The target was the Bacteriocin-protection, YdeI or OmpD-Associated protein from Actinomycetes, or possibly one domain of it.

Target sequence: MTDNALLLADAAAWRAWLAEHHETARDVWLMIAKKNGNATTVTIDEALDEALCHGWIDSHRRAFDGDYYLQRYSPRTRRSPWSSINVAKAEALTAAGRMRPAGRAAIETAKTTGRWPA

Starting minibinder sequence: EEEIVRLTIDEDFFDDLDPDFDAEIVINPDDGTITIFLSSASGESFEARAILLGSDGNGFVFEMPLRVFRRLLRFLRRHAPGASVRYRLR

Predicted complex (target, then binder):
């Protein structure tokens, strides 16, 4: 079920994983601590921010147990959707100087293919 | 013309699930749809396809016909009464 699920303590651990693997990995599942559970992990908001910086997108979400749920991330494709919320986050990350080359390339692809909201 | 419901399944939905209740939300990137899979502790299941409107890490926002939404609500009230879903009619 979760053949490649990662348990990551914080945003820095997730950032390091993406920096090493974002060009080669097909996907990854993260274990995300529930608000009412007994664990601490990278938060869902932190995970999305770092994924956006590396040209990755959230996709599948799955129930797991009383302490965690699972969130899948994978590289964006030319057909990956850009929600208005993700656009706003990507613009903020760019303004903050956090956007990585792969994230910038994904944004440019979206603009040239008409998938970036006007 | 069929009535459409806009709904959100977010982190709270997953936080409130019984550990034995299984839920999976699958994004289908090639056609912009989302599939919802639910399975109760007793093994009853629900599956529906919907139009994805967006995602923000906290939740997935999508649309489905009202009749499908009623089936979803009936399933959740029977098998996961604590689960939260935010919605509005369009």
């Amino acid at each position: 079920m979760t053949d490649n699920a990662l348990l990551l303590a914080d945003a820095a651990a997730w950032r390091a994983w993406l920096a090493e693997h974002h060009e080669t990995a097909r996907d990854v599942w993260l274990m995300i601590a529930k608000k009412n559970g007994n664990a601490t992990t990278v938060t869902i908001d932190e995970a999305l921010d770092e994924a956006l910086c590396h040209g990755w997108i959230d996709s599948h979400r799955r129930a797991f147990d009383g302490d965690y749920y699972l969130q899948r991330y994978s590289p964006r494709t030319r057909r990956s959707p850009w929600s208005s919320i993700n656009v706003a986050k990507a613009e903020a990350l760019t303004a903050a100087g956090r956007m990585r080359p792969a994230g910038r390339a994904a944004i440019e692809t979206a603009k040239t293919t008409g998938r970036w909201p006007a | 013309e069929e009535e459409i419901v806009r709904l959100t399944i977010d982190e709270d939905f997953f936080d409130d699930l019984d550990p034995d209740f299984d839920a999976e939300i699958v994004i289908n990137p090639d056609d912009g749809t989302i599939t919802i899979f639910l399975s109760s502790a007793s093994g009853e299941s629900f599956e529906a396809r919907a139009i994805l409107l967006g995602s923000d890490g906290n939740g997935f926002v999508f649309e489905m016909p009202l009749r499908v939404f009623r089936r979803l609500l009936r399933f959740l009230r029977r098998h996961a009464p604590g689960a939260s879903v935010r919605y509005r009619l369009r």

All structures and effects on binding described here were computed predictions, not measurements.

## Variant 1: positions 24, 27 and 56

Three binder substitutions came together: glutamate 24 to leucine, isoleucine 27 to valine and aspartate 56 to glutamate. Glu24 had formed a salt bridge with target Arg62, Ile27 had rested against target Ser59, and Asp56 against target Ile85.

The set was flagged as a possible affinity gain and became the working design. Each new residue kept its partner, although Leu24 could form no salt bridge, and Val27 added a backbone hydrogen bond to target His60. Hydrogen bonds to target Asp45, Arg61 and Asn86 were lost elsewhere. This variant alone could not apportion the credit.

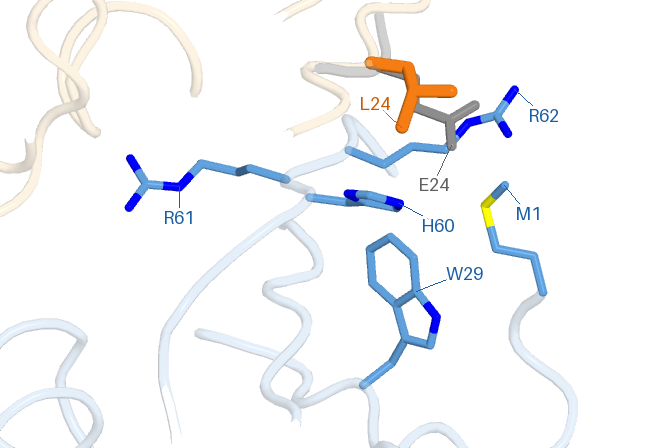
Glutamate 24 to leucine near target His60, Arg61 and Arg62, with the old side chain gray, the new one orange and target residues blue. Throughout, dashed lines are the polar contacts of just the one model drawn; a bond that most other predictions lack is treated as absent in the text.

## Variant 2: position 24

Changing leucine 24 to glutamate restored the original residue in the binder's second strand, where leucine had lain against target Arg62.

Relative to the working design, predicted affinity fell, and the binder could not be placed reliably. Leu24 stayed. Arginine has a hydrocarbon stem beneath its charged tip, and covering that stem was perhaps worth more here than an exposed salt bridge.

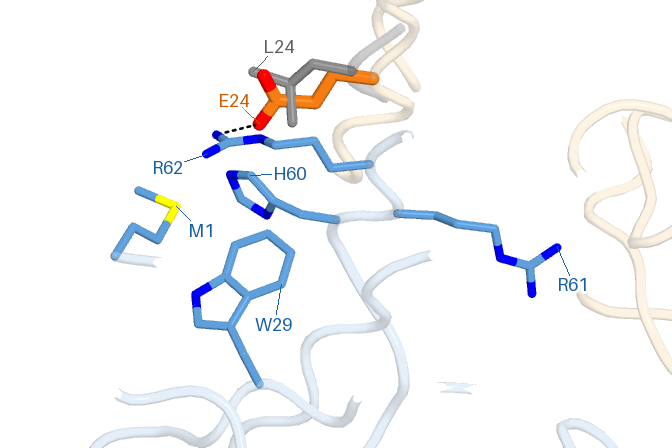
Leucine 24 to glutamate near target His60, Arg61 and Arg62.

## Variant 3: position 10

The substitution was aspartate 10 to tyrosine, at a binder loop residue that had only grazed target Arg61.

Modeled binding appeared greatly impaired, with no dependable pose, and Asp10 stayed. So light a contact did not explain the loss. Aspartate often caps the start of a helix, and it may have done so for the binder's first helix.

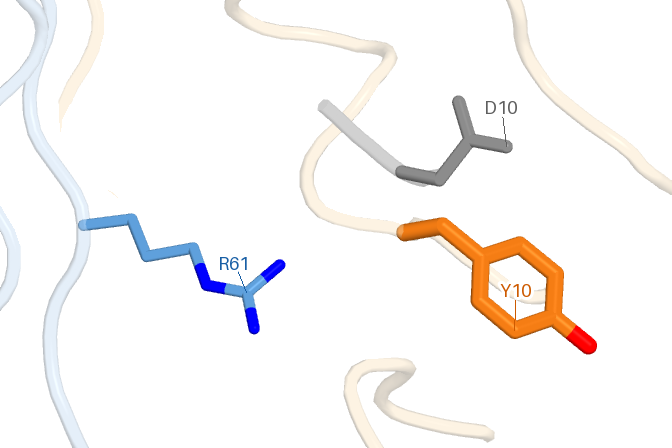
Aspartate 10 to tyrosine near target Arg61.

## Variant 4: positions 9, 14 and 15

This variant combined isoleucine 9 to asparagine, phenylalanine 14 to tyrosine and aspartate 15 to arginine. Ile9 had brushed target Arg61. Phe14 had nestled among target Arg61, Arg62, Ala63 and Tyr69, its backbone bonded to Lys34, while Asp15 had met the target's Lys34–Asn36 loop through packing and hydrogen bonds.

The prediction flagged a large affinity loss, and the set was dropped. The binder's position became uncertain. Arginine beside two target lysines might have been repelled, but no single substitution could be blamed.

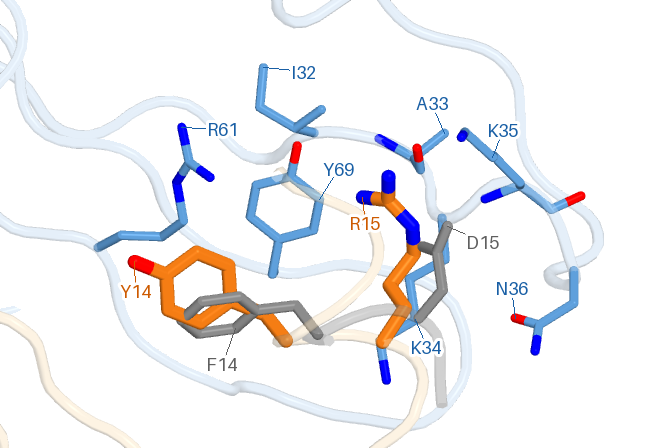
Phenylalanine 14 to tyrosine and aspartate 15 to arginine, laid onto the earlier pose near target Lys34, Lys35, Arg61 and Tyr69.

## Variant 5: position 15

Next came aspartate 15 to threonine alone, at the helix residue hydrogen-bonded to target Lys35 and Asn36.

Predicted affinity remained near baseline, and the working design kept Asp15. Threonine only skimmed target Lys34 and Lys35, while binder Pro19 gained contact with target Gly66. Aspartate's hydrogen bonds were apparently dispensable, or the new contact offset their loss.

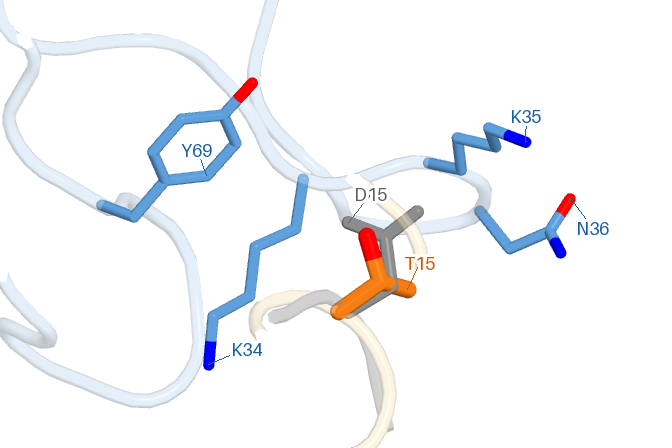
Aspartate 15 to threonine near target Lys34, Lys35 and Asn36.

## Variant 6: position 60

In the binder's fifth strand, phenylalanine 60 to leucine replaced a ring that had leaned on target Arg61.

The model indicated much weaker binding and settled on no pose, so Phe60 stayed. An aromatic face can interact favorably with arginine's flat, charged end, which leucine probably could not reproduce.

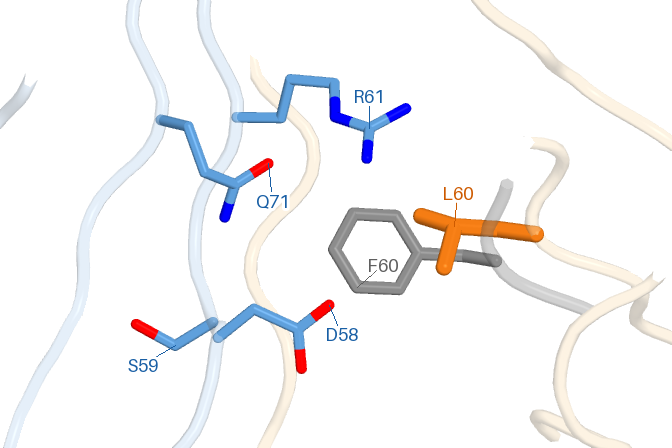
Phenylalanine 60 to leucine near target Ser59 and Arg61.

## Variant 7: position 16

The change of aspartate 16 to serine involved a helix residue in faint contact with target Asn36.

It was flagged as probably neutral for affinity and was not kept. Serine made no lasting target contact, suggesting that this edge position contributed little.

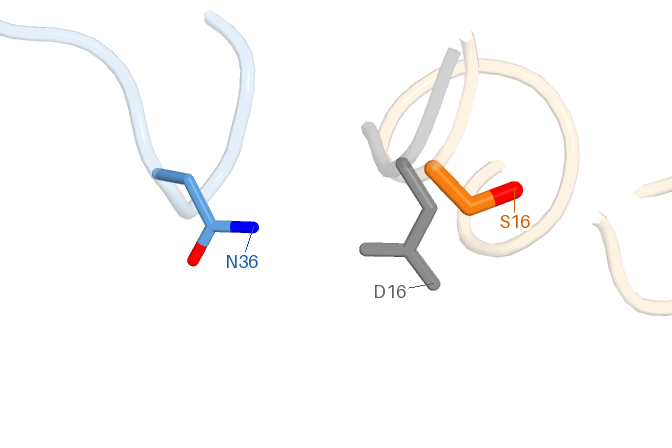
Aspartate 16 to serine near target Asn36.

## Variant 8: position 54

In the binder's fourth strand, glycine 54 to tyrosine added a ring where there had been only marginal contact with target Ser83.

Predicted affinity rose above that of the working design, and Tyr54 was carried forward. The tyrosine itself still scarcely reached Ser83, but binder Glu11 now lay against target Ile44. The effect may have been indirect, since tyrosine favors a strand conformation more than flexible glycine does.

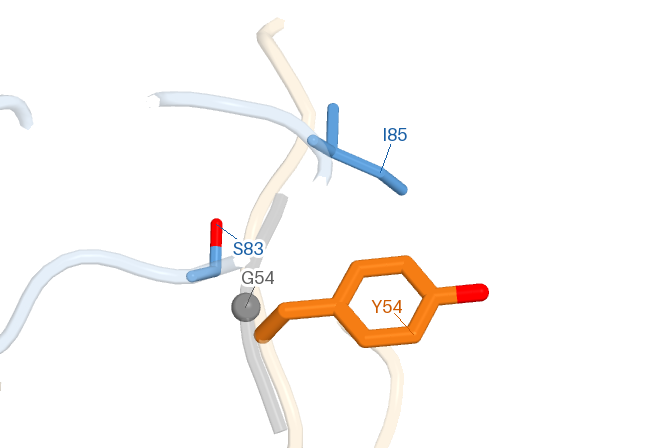
Glycine 54 to tyrosine near target Ser83 and Ile85.

## Variant 9: position 14

The substitution phenylalanine 14 to isoleucine removed the ring seated among target Arg61, Arg62, Ala63 and Tyr69.

Binding appeared severely impaired in the model, with no trustworthy placement, and Phe14 stayed. Hydrophobicity alone seemed insufficient, as a shorter, branched side chain probably could not fill the same space.

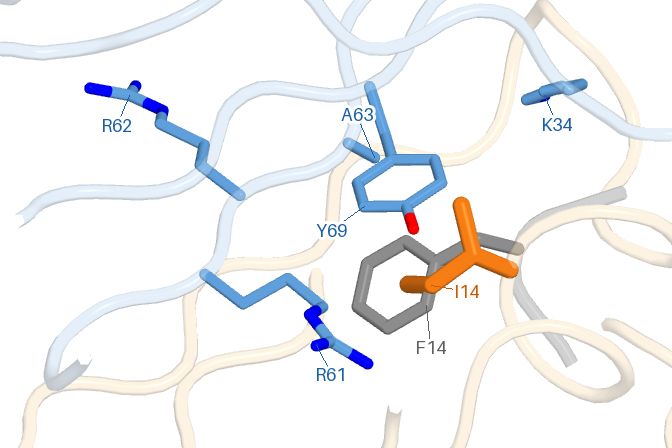
Phenylalanine 14 to isoleucine near target Arg61, Arg62, Ala63 and Tyr69.

## Variant 10: position 15

Here aspartate 15 to leucine altered the residue that had hydrogen-bonded to the target's Lys34–Asn36 loop.

The flag was a possible affinity loss, and Asp15 stayed. Leucine touched target Lys35 and Asn36 and kept the backbone bond to Asn36, but the bond to Lys35 vanished, as did binder Glu11's contact with target Ile44. Since threonine had been tolerated, the likelier problem was nonpolar bulk against a polar loop, rather than the missing charge.

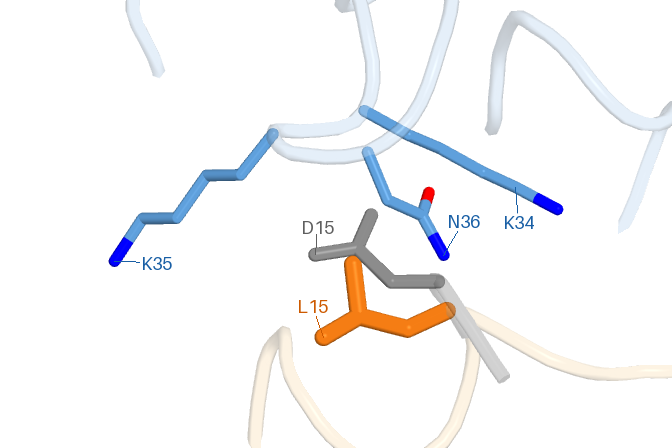
Aspartate 15 to leucine near target Lys34, Lys35 and Asn36.

## Variant 11: positions 26, 27 and 29

The substitutions were valine 26 to histidine, valine 27 to serine and proline 29 to isoleucine. Val26 had contacted target His60, Val27 had touched Ser59 and bonded to His60 through its backbone, and Pro29 had sat against target Ile57 and Pro81.

Predicted affinity dropped far below baseline, and none was kept. His26 gained a hydrogen bond to His60, but Ser27 lost Ser59, Ile29 traded Ile57 for Ser80, and binder Glu11 left target Ile44. Lost packing may have outweighed the new bond, though the individual effects were inseparable.

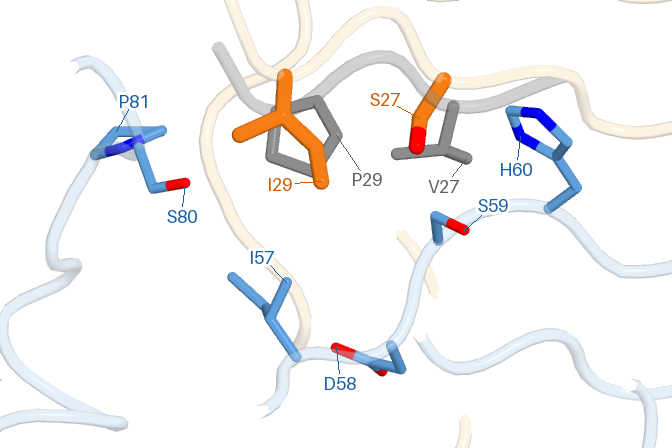
Proline 29 to isoleucine and valine 27 to serine near target Ile57, Ser59, His60 and Pro81.

## Variant 12: position 23

The change of alanine 23 to leucine enlarged a strand residue whose backbone had hydrogen-bonded to that of target Ala63.

Modeled binding was far poorer, the pose was unresolved, and Ala23 stayed. Leucine could in principle make the same backbone bond, so its bulk probably crowded the paired strands or the binder's own core.

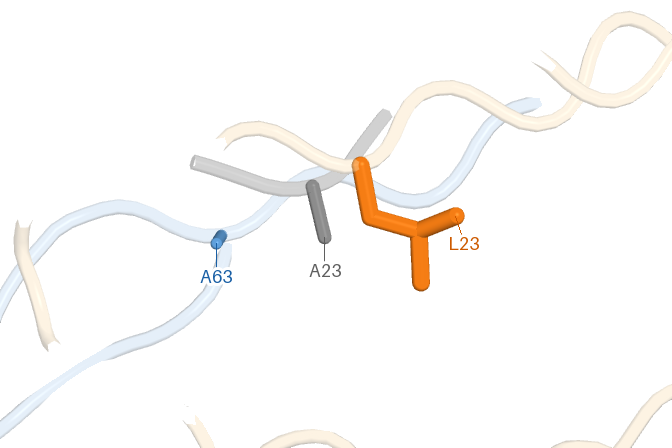
Alanine 23 to leucine near target Ala63.

## Variant 13: position 60

With phenylalanine 60 to aspartate, a negative charge replaced the ring beside target Arg61.

The prediction flagged a large loss of affinity and offered no reliable pose. Phe60 stayed. An opposite charge apparently could not stand in for the broad aromatic surface.

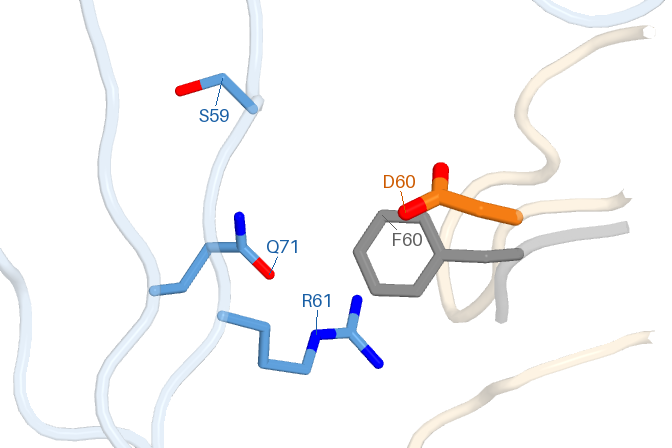
Phenylalanine 60 to aspartate near target Ser59 and Arg61.

## Variant 14: position 29

The substitution proline 29 to tyrosine changed the binder loop residue lying against target Ile57 and Pro81.

Against the working design, predicted affinity rose sharply, and Tyr29 was carried forward. It kept both contacts, reached target Ser59 and hydrogen-bonded to the backbone of target Asp58. Tyrosine's pairing of a broad ring with a polar tip probably suited this patch.

The interface also shifted elsewhere. Binder Asn58 regained its bond to target Asp45, and Leu17 replaced Phe14 as the backbone partner of target Lys34. Binder Glu11 left target Tyr69 and approached the like-charged Asp45.

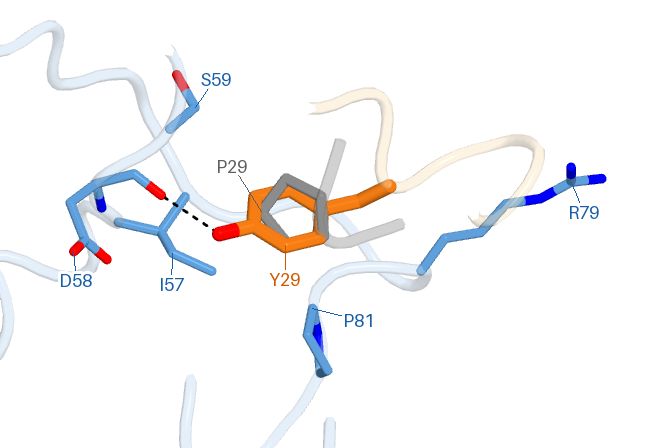
Proline 29 to tyrosine near target Ile57, Asp58, Ser59 and Pro81.

## Variant 15: position 14

The change of phenylalanine 14 to glutamine put a polar side chain where the ring had met target Arg61, Arg62, Ala63 and Tyr69.

Binding appeared much weaker in the model, which could not dock the binder convincingly, and Phe14 stayed. Together with isoleucine, this suggested that the site needed the ring's size and flatness.

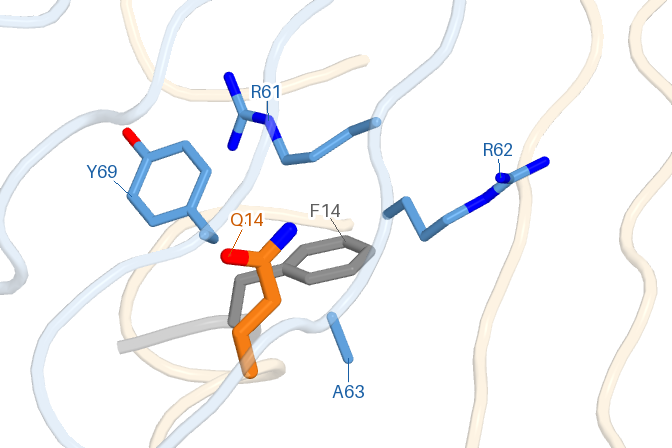
Phenylalanine 14 to glutamine near target Arg61, Arg62, Ala63 and Tyr69.

## Variant 16: position 25

The substitution isoleucine 25 to leucine altered a strand residue that had both touched target Arg61 and paired with its backbone.

It was flagged as unlikely to change affinity, and Ile25 stayed. Leucine lost the packing but preserved the backbone bond, presumably the more important interaction.

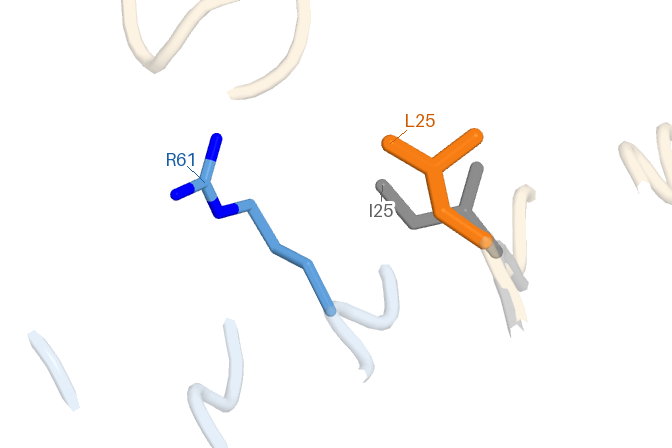
Isoleucine 25 to leucine near target Arg61.

## Variant 17: position 21

In a binder loop, phenylalanine 21 to isoleucine replaced a ring that had hardly reached target Ala63.

Predicted affinity held at about baseline, and Phe21 stayed. Isoleucine made similarly slight contact, so an aromatic ring seemed unnecessary at this peripheral position.

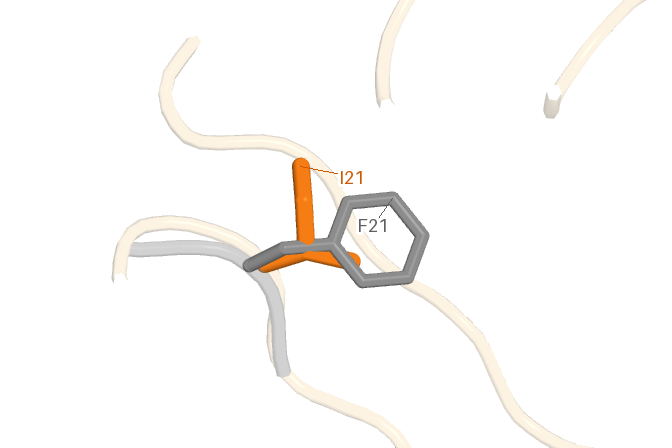
Phenylalanine 21 to isoleucine, with no target residue close enough to be drawn.

## Variant 18: position 60

The substitution phenylalanine 60 to alanine trimmed away the ring then lying against target Ser59 and Arg61.

Modeled binding was greatly impaired, and Phe60 stayed. Alanine held no stable target contact. As with leucine and aspartate, the missing ring was the likely cause, whether through the interface or the binder's own fold.

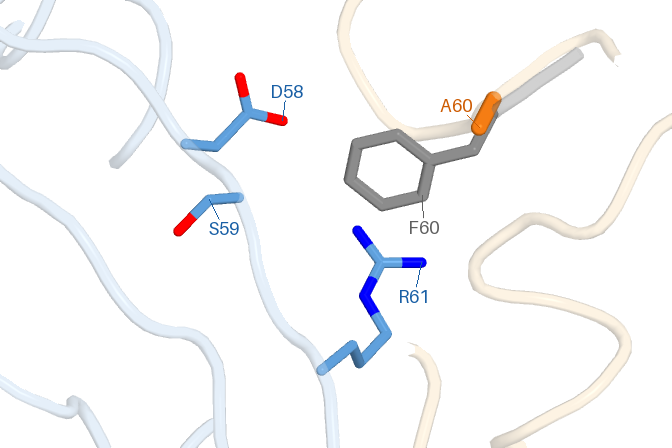
Phenylalanine 60 to alanine near target Asp58, Ser59 and Arg61.

## What the predictions favored

The overall best was variant 14, carrying Leu24, Val27, Tyr29, Tyr54 and Glu56. It had a confidently modeled interface and was predicted to bind far better than the starting design.

Final sequence: EEEIVRLTIDEDFFDDLDPDFDALIVVNYDDGTITIFLSSASGESFEARAILLYSEGNGFVFEMPLRVFRRLLRFLRRHAPGASVRYRLR

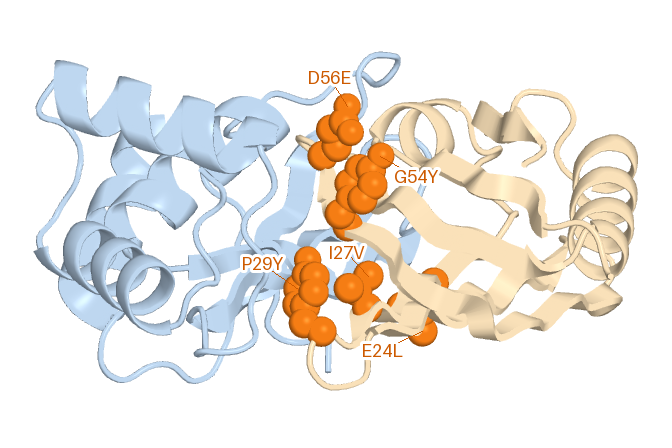
The final complex, with the target pale blue, the binder pale orange and side chains that differ from the start as orange spheres.

The predictions favored a binder strand, positions 23 to 27, running along target Ser59 to Ala63 and held by backbone hydrogen bonds. It did best with small alanine at 23 and with leucine rather than glutamate at 24, while position 25 accepted isoleucine or leucine.

Aromatic rings appeared to anchor that strand pairing: Phe14 among target Arg61, Arg62, Ala63 and Tyr69, Phe60 against Arg61, and Tyr29 over Ile57 and Pro81 with its bond to the Asp58 backbone. Tyrosine was also preferred to glycine at 54, probably indirectly. Facing the target's lysine loop, position 15 suited a small polar residue, and positions 16 and 21 tolerated the changes tried.

The predictions argued against nonaromatic residues at 14 or 60, against bulky replacements for Asp10, Asp15 or Ala23, and against giving up packing on this target's arginines merely to offer them an opposite charge.